# Shaping a nanobody interface against an anti-sigma factor antagonist

The target, an anti-sigma factor antagonist from Nocardiaceae: MPDSSSGPRFEIEVEAFGSTSVVTVIGDIDMTTTESFRSAIESALTASPTALVVDFTEVGFLGTSAMTVLVSAHDRVGEETSILVVANKPATRRPFELAGLTDVLSVHSTRTSAVESAQGSGPGTD

The starting binder, a nanobody (VHH): EVQLVESGGGVVQPGGSLRLSCVASRIISDDSIFAWYRQTPGNQRDWLATIVLERSTFYADSVKGRFTVSRDNAKNTVYLQMNSLRPEDTALYYCRDAYNEYWGQGTLVTVSS

Modelled complex:
């Protein structure tokens, strides 16, 4: 019996790397998946990490609700946790650019760059 | 599709204040993300300020402390309060939905003595 999903794939993985939590999202973040995304972000922040890296490399569509989840988290954690975003495609990076948020949320093109920045090895101009 | 119309520009002396308005053609939802830009002749549009949700606001360094973005969803309006204006703030000012690639005609602000 073929067990392939009949709907779009959506998966979230939460990992810890030292004091850095990494949330990896596969699929689209829209009205039907926003609450799963919000819950994963909240779960990752429960450990009180010094940094949260949110990796959108495998995300095809980044809805406005994803940005509002991240902005809400950023406001709540303040300077206690740095929130960094991996966005390497126009569909995921351009919304941050158009909203002027690439420095606020520390948007990176690669996971390696984001993790290095999170560990204090030179997080760019801030 | 949300259309946004800017207004409130004018001529003001250095140190003066203006409040720009940006009226939406449809009801603004709490999830909408709005940004203000400005443009001088021969240059690209520069990002100034963004408002997310009711009160999450972000500013370019060049305007931080002088400009304040706000919204009134009951009036379908986003505002830019501009204080301590300088001649360098002279520009055509635009607002937009951050997910929409639509640009209006803008509203002109001239700061001159």

The site comprised a helical stretch carrying target T64, M67, T68, V71 and D75, another carrying target P95, L98 and A99, and a loop containing target G100, L101 and V104. The nanobody met the first stretch with its three binding loops, CDR1 to CDR3, and CDR3 also reached the second. Its framework residues Y37 and W47, together with T50 in CDR2, hydrogen-bonded to the backbone of target L98 and A99.

All structures and binding outcomes described here were computed, and none was measured. Numbering is sequential along each chain and follows no antibody scheme. Target residues are always marked as such, and all others belong to the binder. Each design was made from, and compared with, the best one so far, called the template.

## The aromatic contacts of CDR2 and CDR3

The first design carried V52P/Y99L. In CDR2, V52 had rested against target T68 and V71. In CDR3, Y99 had hydrogen-bonded to the backbone of target L62 and G63 and lain against target G63, T64, M67 and P95. Compared with the starting template, the variant was predicted to bind worse. P52 retained only target V71, L99 retained only target T64, and T50 lost its packing against target A99. Leucine has neither the reach nor the hydroxyl of tyrosine, but both mutations thinned the interface and either could have been responsible.

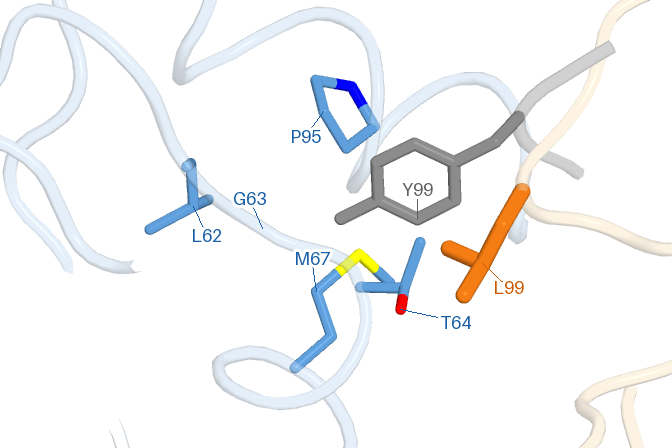
Y99L beside target L62, G63, T64, M67 and P95, with the old side chain in gray, the new one in orange and target residues in blue. Only one of the repeated predictions is pictured each time, with dashes for its possible hydrogen bonds; the text follows the consensus of the predictions, so the two can differ.

The next design combined A35Y/F58I/E101W. A35 in CDR1 had grazed target L98, F58 in CDR2 had covered target V71, L101 and V104, and E101 in CDR3 had formed a salt bridge with target R94. Predicted binding under these mutations was severely impaired. The binder could not be placed with confidence, so its new contacts were unknown. Crowding at position 35, loss of the aromatic ring and loss of the charge pair were all possible causes.

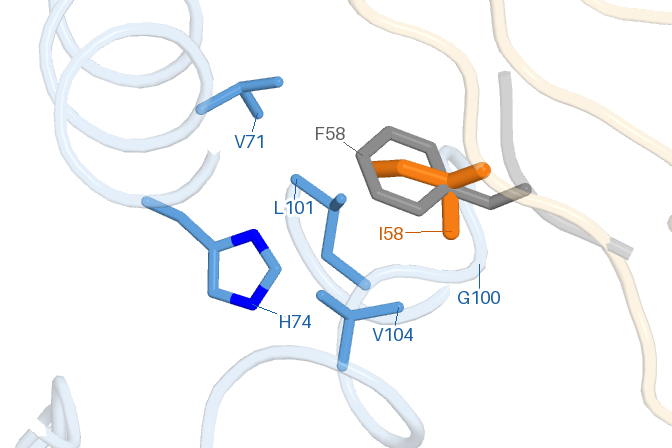
F58I with target V71, H74, L101 and V104.

E54L/F58H altered CDR2, where E54 had made no lasting contact and F58 had occupied the hydrophobic patch of target V71, L101 and V104. Introducing the pair raised predicted binding, and this design became the template. H58 stayed against target V71 and V104 and added a hydrogen bond to target D75, while L54 remained without a steady partner. A ring that can both pack and hydrogen-bond may have suited the polar edge of this patch, although F58H was not tested alone. Elsewhere, I33 gained target T68, A35 gained target A99 and Y37 bonded to the backbone of target E97, while W47, T50 and A98 each gave up an interaction with target A99.

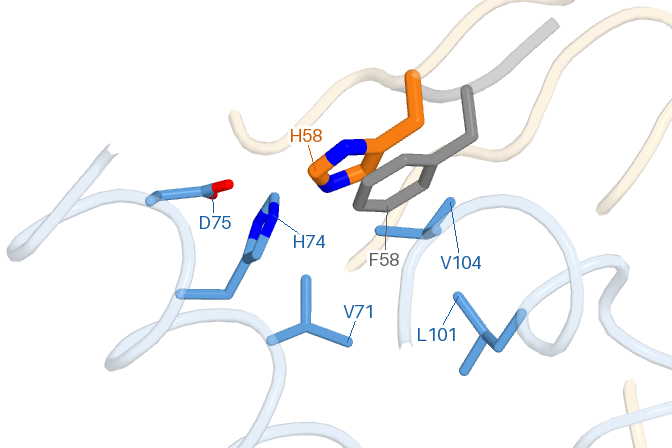
F58H with target V71, H74, D75, L101 and V104.

H58W/D97V/Y99N replaced the new histidine along with two CDR3 residues. D97 had only brushed target L98, whereas Y99 had bonded to the backbone of target L62 and T64 and pressed against target T64, M67 and P95. The binder carrying these mutations fell far short of the template in predicted binding. No reliable complex emerged. Tryptophan may have been too bulky beside target V71 and D75, and asparagine too small to cover the tyrosine's surface.

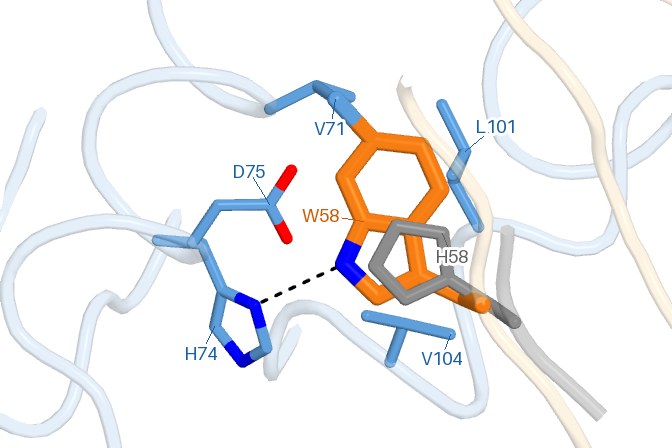
H58W with target V71, H74, D75, L101 and V104.

## CDR1 and CDR3 against the helices

I33Q changed a single CDR1 residue, which had nestled against target T64, M67, T68 and A99. Adding it to the binder was expected to make binding weaker. Q33 still touched target M67 and formed hydrogen bonds to target T68 and the backbone of target T64. However, Y37 lost a bond to the backbone of target G100, and H58 lost its bond to target D75. A polar amide must shed water to enter an interface, and its new bonds probably did not repay that cost and the lost hydrophobic packing.

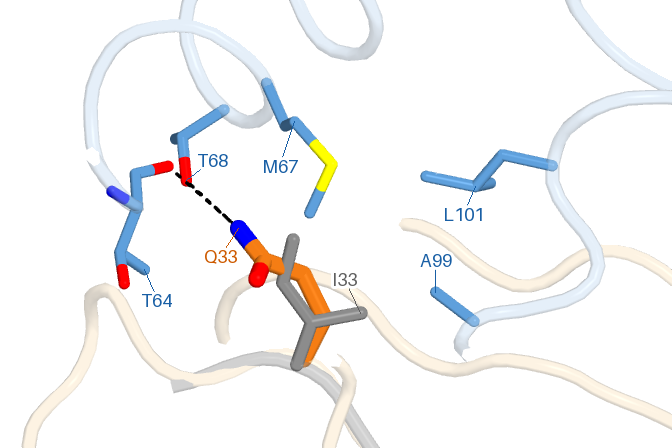
I33Q among target T64, M67, T68 and A99.

T50L/R96N/Y99S removed the hydroxyl by which T50 bonded to the backbone of target A99, an arginine at the fringe of target L98, and the tyrosine spanning target T64, M67 and P95. When the variant was set against the template, its modelled binding was judged far worse. It had no dependable position on the target. Losing anchors in both CDR2 and CDR3 was a plausible cause, though the individual effects could not be separated.

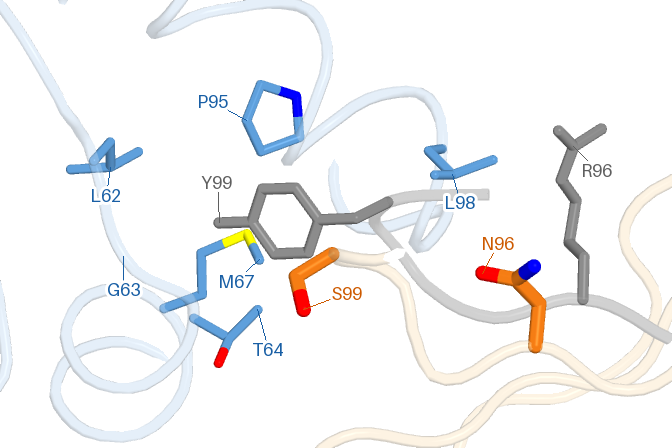
Y99S/R96N with target L62, T64, M67, P95 and L98.

D97L/E101R replaced two acidic CDR3 residues, the first in slight contact with target L98 and the second paired with target R94. Computed binding under this pair was greatly impaired. Neither new side chain held a steady contact, I33 lost target T68, and Y99 lost its bond to the backbone of target T64. Reversing the charge opposite an arginine probably contributed, and D97L may also have disturbed the loop.

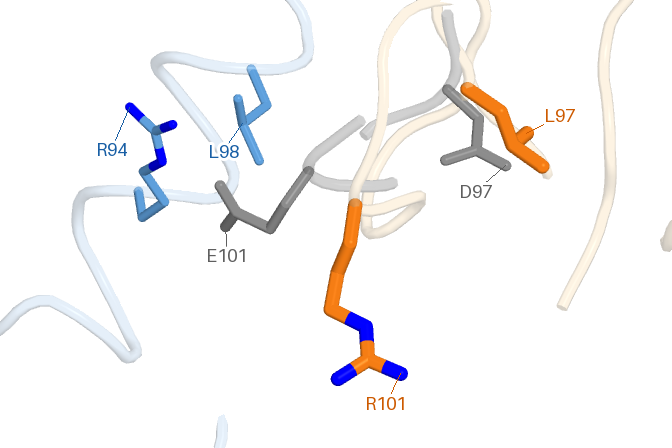
D97L/E101R with target R94 and L98.

## The hydrophobic surface from target M67 to target V104

In H58L/D97H, the residues replaced were the histidine touching target V71, D75 and V104 and the aspartate bordering target L98. Introducing these mutations lowered predicted binding. L58 preserved the packing against target V71 and V104 but could not hydrogen-bond to target D75, and H97 found no stable partner. R96 settled against target L98, while I33 lost target T68. The result was consistent with a preference for histidine at position 58, but also with a role for D97 in shaping CDR3.

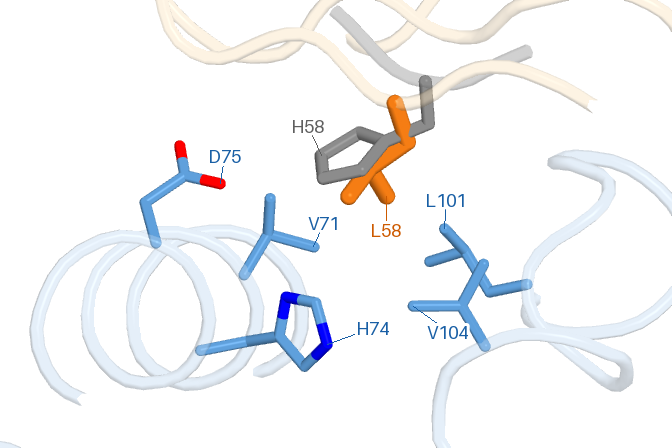
H58L with target V71, D75 and V104.

I28F/A98F/Y99D involved CDR1 and CDR3. I28 had made no persistent contact, A98 had only skimmed target M67, P95, L98 and A99, and Y99 had supplied packing and backbone bonds around target T64. This binder outperformed the template in predicted binding and took its place. F98 packed against target M67, L98 and A99, and both its backbone and D99 hydrogen-bonded to target T64. F28 made no steady contact.

The rest of the interface adjusted as well. The backbone of D31 bonded to target T68, Y37 leaned on target L98, and W47 recovered its bond to the backbone of target A99, while the contacts gained earlier by I33, A35 and Y37 disappeared. Phenylalanine probably filled hydrophobic space that alanine had left open, making the neighbouring tyrosine dispensable, although this design alone could not assign the credit.

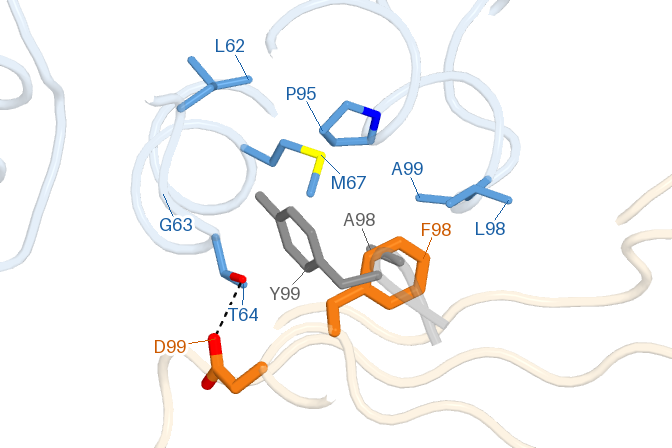
A98F/Y99D with target T64, M67, P95, L98 and A99.

L54P/F98A placed proline at a CDR2 position with no regular contact and removed the ring lying against target M67, L98 and A99. Adding these mutations was expected to make binding much weaker. A98 made only glancing contacts, and P54 scarcely reached target T68. Y37 and W47 lost interactions with target L98 and A99 and picked up others with target E97, G100 and D103. This supported the value of F98, with the caveat that proline could have strained CDR2.

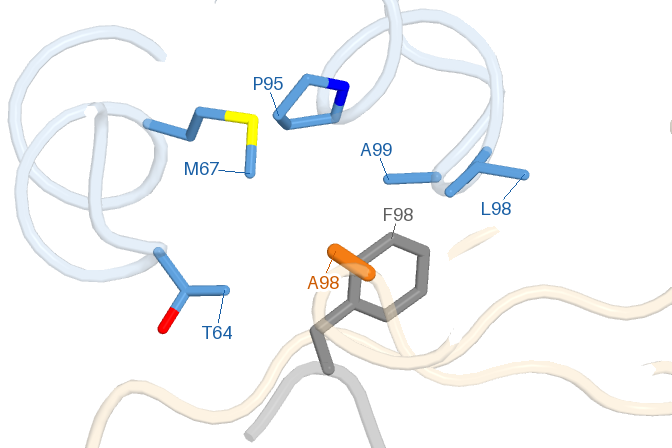
F98A with target T64, M67, P95, L98 and A99.

## CDR2 beside target A99 and T68

T50V exchanged a hydroxyl for a methyl group at a residue that had both packed against target A99 and bonded to its backbone. Assessed against the template, the variant's predicted binding was worse. V50 kept the packing but lost the hydrogen bond, and H58 lost contact with target L101. Because valine and threonine have nearly the same shape, the comparison pointed to the hydroxyl as the useful feature.

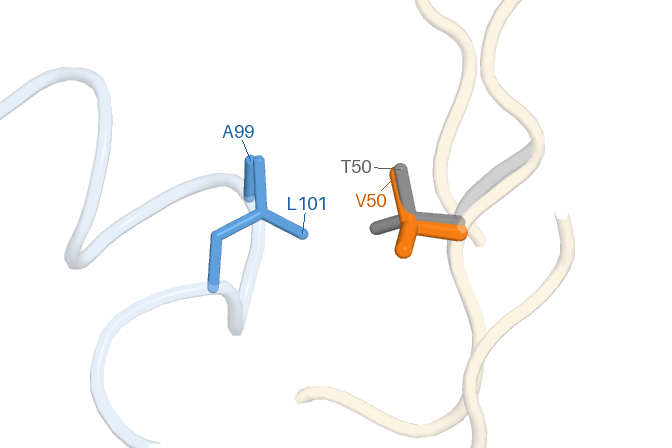
T50V beside target A99 and L101.

L53G removed a CDR2 side chain that had rested on target T68. Modelled binding under this mutation was improved, and the design became the template. G53 had no steady contact of its own, but D31 gained a salt bridge with target R38 and a hydrogen bond to target S65, and V52 reached target L101. Less bulk, or glycine's greater backbone freedom, may have let CDR1 and CDR2 seat more closely. A side chain that touched the target had therefore not necessarily been helping.

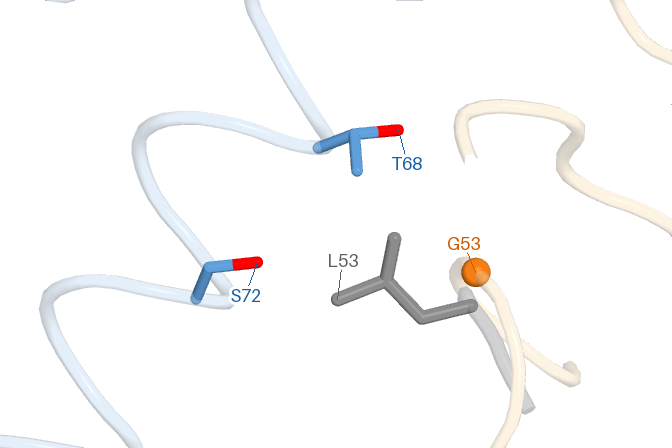
L53G beside target T68 and S72.

## The contacts around target T64, L98 and A99

R96T/D99I changed the arginine at the edge of target L98 and the aspartate bonded to target T64. Introducing them sharply lowered predicted binding. Neither replacement engaged the target consistently, and the bonds from the F98 backbone to target T64 and from D31 to target S65 also vanished. An isoleucine side chain cannot hydrogen-bond, so disruption of the polar network around target T64 was a likely cause, though R96T may have contributed.

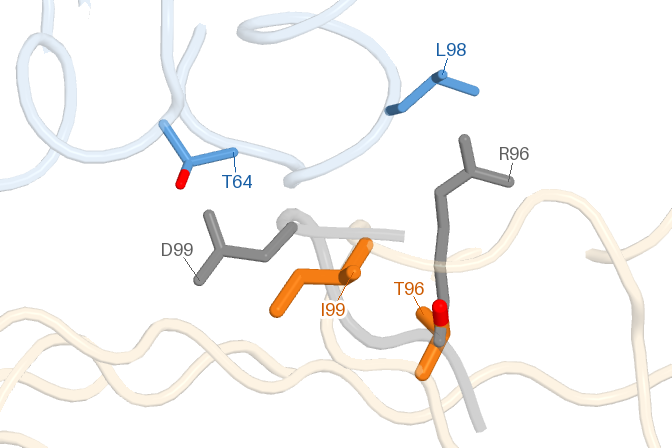
R96T/D99I with target T64 and L98.

F98M/D99N replaced the ring on target L98 and A99 with a flexible chain and neutralised the aspartate beside target T64. The resulting binder underperformed the template in computed binding. M98 still covered target L98 and A99, and N99 both bonded to and packed against target T64. However, the backbone bond from position 98 was gone, and D31 lost its hold on target R38 and S65. Even these chemically mild substitutions appeared to affect how CDR1 sat.

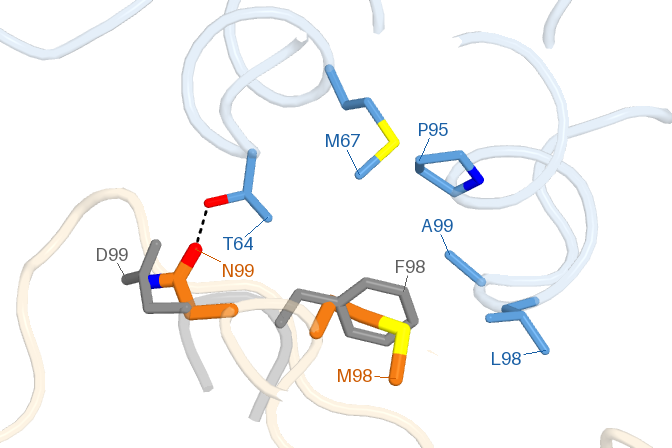
F98M/D99N with target T64, M67, L98 and A99.

T50I put a larger hydrophobic residue in place of the threonine bonded to the backbone of target A99. Adding it was expected to weaken binding. I50 packed against target A99 and L101, while V52 and H58 both lost target L101 and H58 regained a bond to target D75. As with valine, nonpolar contact apparently could not substitute for the threonine's hydrogen bond.

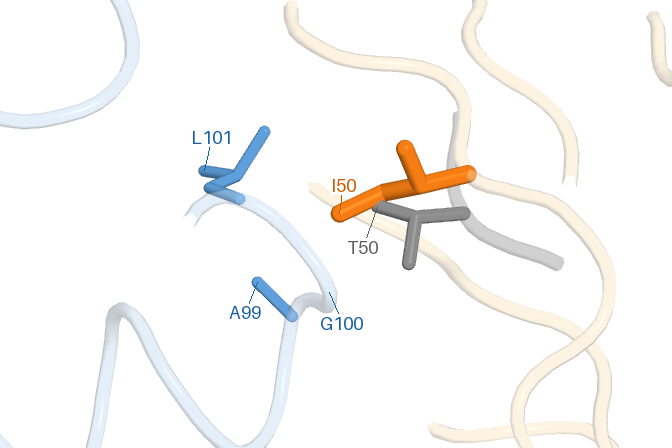
T50I beside target A99, G100 and L101.

I33Y/D99N enlarged the residue lying against target T64 and M67 and again neutralised the aspartate bonded to target T64. Compared with the template, this variant was judged far worse in predicted binding. Its placement was too uncertain for contacts to be read. Since D99N had allowed a defined complex alongside F98M, crowding by tyrosine was the stronger suspect, although it was not isolated.

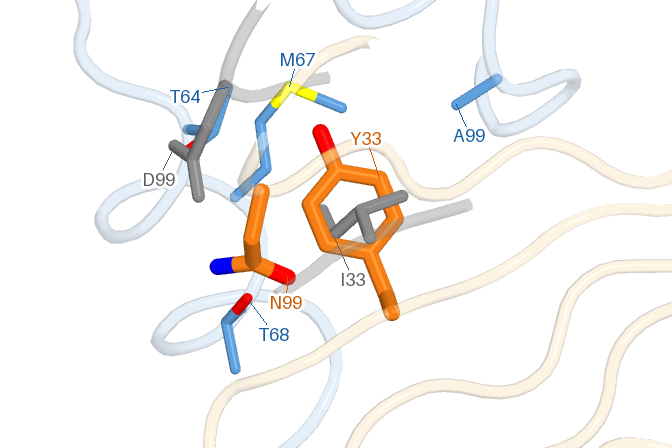
I33Y/D99N with target T64, M67, T68 and A99.

R96W altered only the CDR3 arginine that had lightly touched target L98. Predicted binding under this mutation was impaired. W96 made no lasting contact and no other interaction changed, so the contacts did not explain the result.

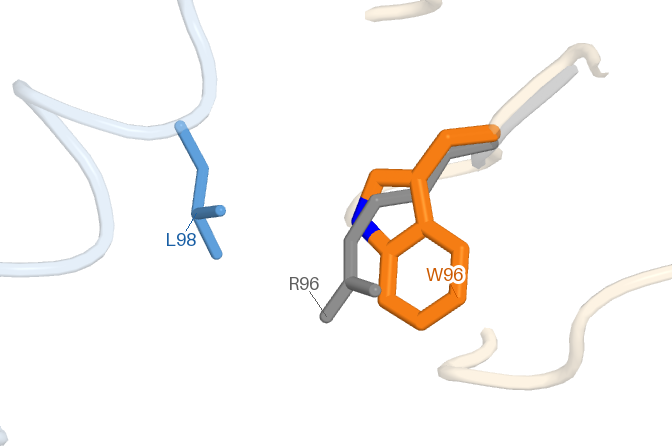
R96W near target L98.

I33A shortened the side chain packed against target T64 and M67. Introducing it greatly lowered modelled binding. A33 hardly reached either residue, D31 lost its bond to target S65, and V52 lost target L101. New packing by F98 against target T64 and M67, and by H58 against target V71, did not compensate. Taken with the glutamine and tyrosine designs, this suggested a space best filled by a medium-sized hydrophobic side chain.

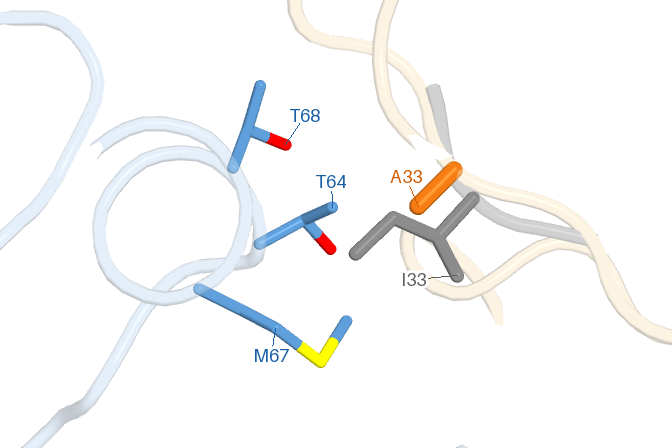
I33A with target T64, M67 and T68.

D31R/R96K/F98Y reversed the charge of the residue engaging target R38, S65 and T68, exchanged the basic residue near target L98, and added a hydroxyl to the ring on target L98 and A99. The binder carrying these mutations trailed the template by a wide margin in predicted binding. No trustworthy arrangement of the complex was obtained. Repulsion between R31 and target R38 and burial of the tyrosine hydroxyl were both reasonable explanations.

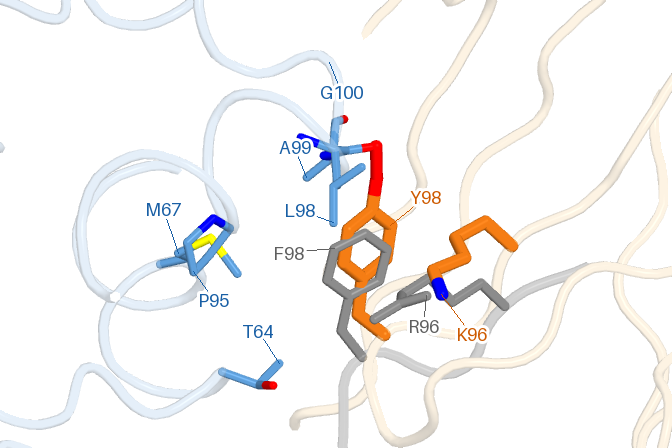
F98Y/R96K with target T64, M67, P95, L98 and A99.

## The interface as a whole

The best design carried I28F/L53G/E54L/F58H/A98F/Y99D and was predicted, with a confidently modelled interface, to bind far better than the starting nanobody.

Its sequence: EVQLVESGGGVVQPGGSLRLSCVASRIFSDDSIFAWYRQTPGNQRDWLATIVGLRSTHYADSVKGRFTVSRDNAKNTVYLQMNSLRPEDTALYYCRDFDNEYWGQGTLVTVSS

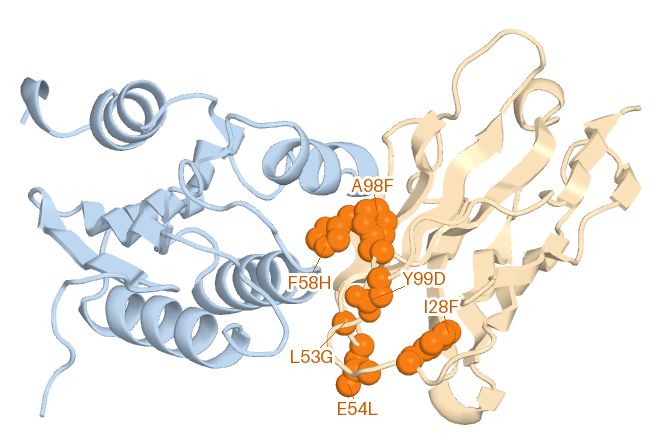
The final complex, with the target in pale blue, the binder in pale orange and side chains that differ from the start as orange spheres.

The predictions favored a closely fitted hydrophobic centre, with isoleucine at binder position 33 against target T64 and M67, phenylalanine at 98 against target L98 and A99, and V52 against target T68, V71 and L101. Around it they favored polar anchors: threonine at 50 joining Y37 and W47 in bonding to the target backbone, aspartate at 99 facing target T64, and aspartate at 31 facing target R38 and S65. Glycine was preferred to leucine at 53. Histidine was retained at 58, where it finally packed against target L101 and V104, leaving S56 to bond with target D75. F28 and L54 were carried along without evidence of a contribution of their own.

The clearest things to avoid, because single mutations showed them, were a small or polar residue at binder position 33, loss of the hydroxyl at 50 and tryptophan at 96. Less directly, the predictions argued against bulk at 33, loss of the phenylalanine at 98, an aliphatic residue at 99, and positive charge opposite target R38 or R94.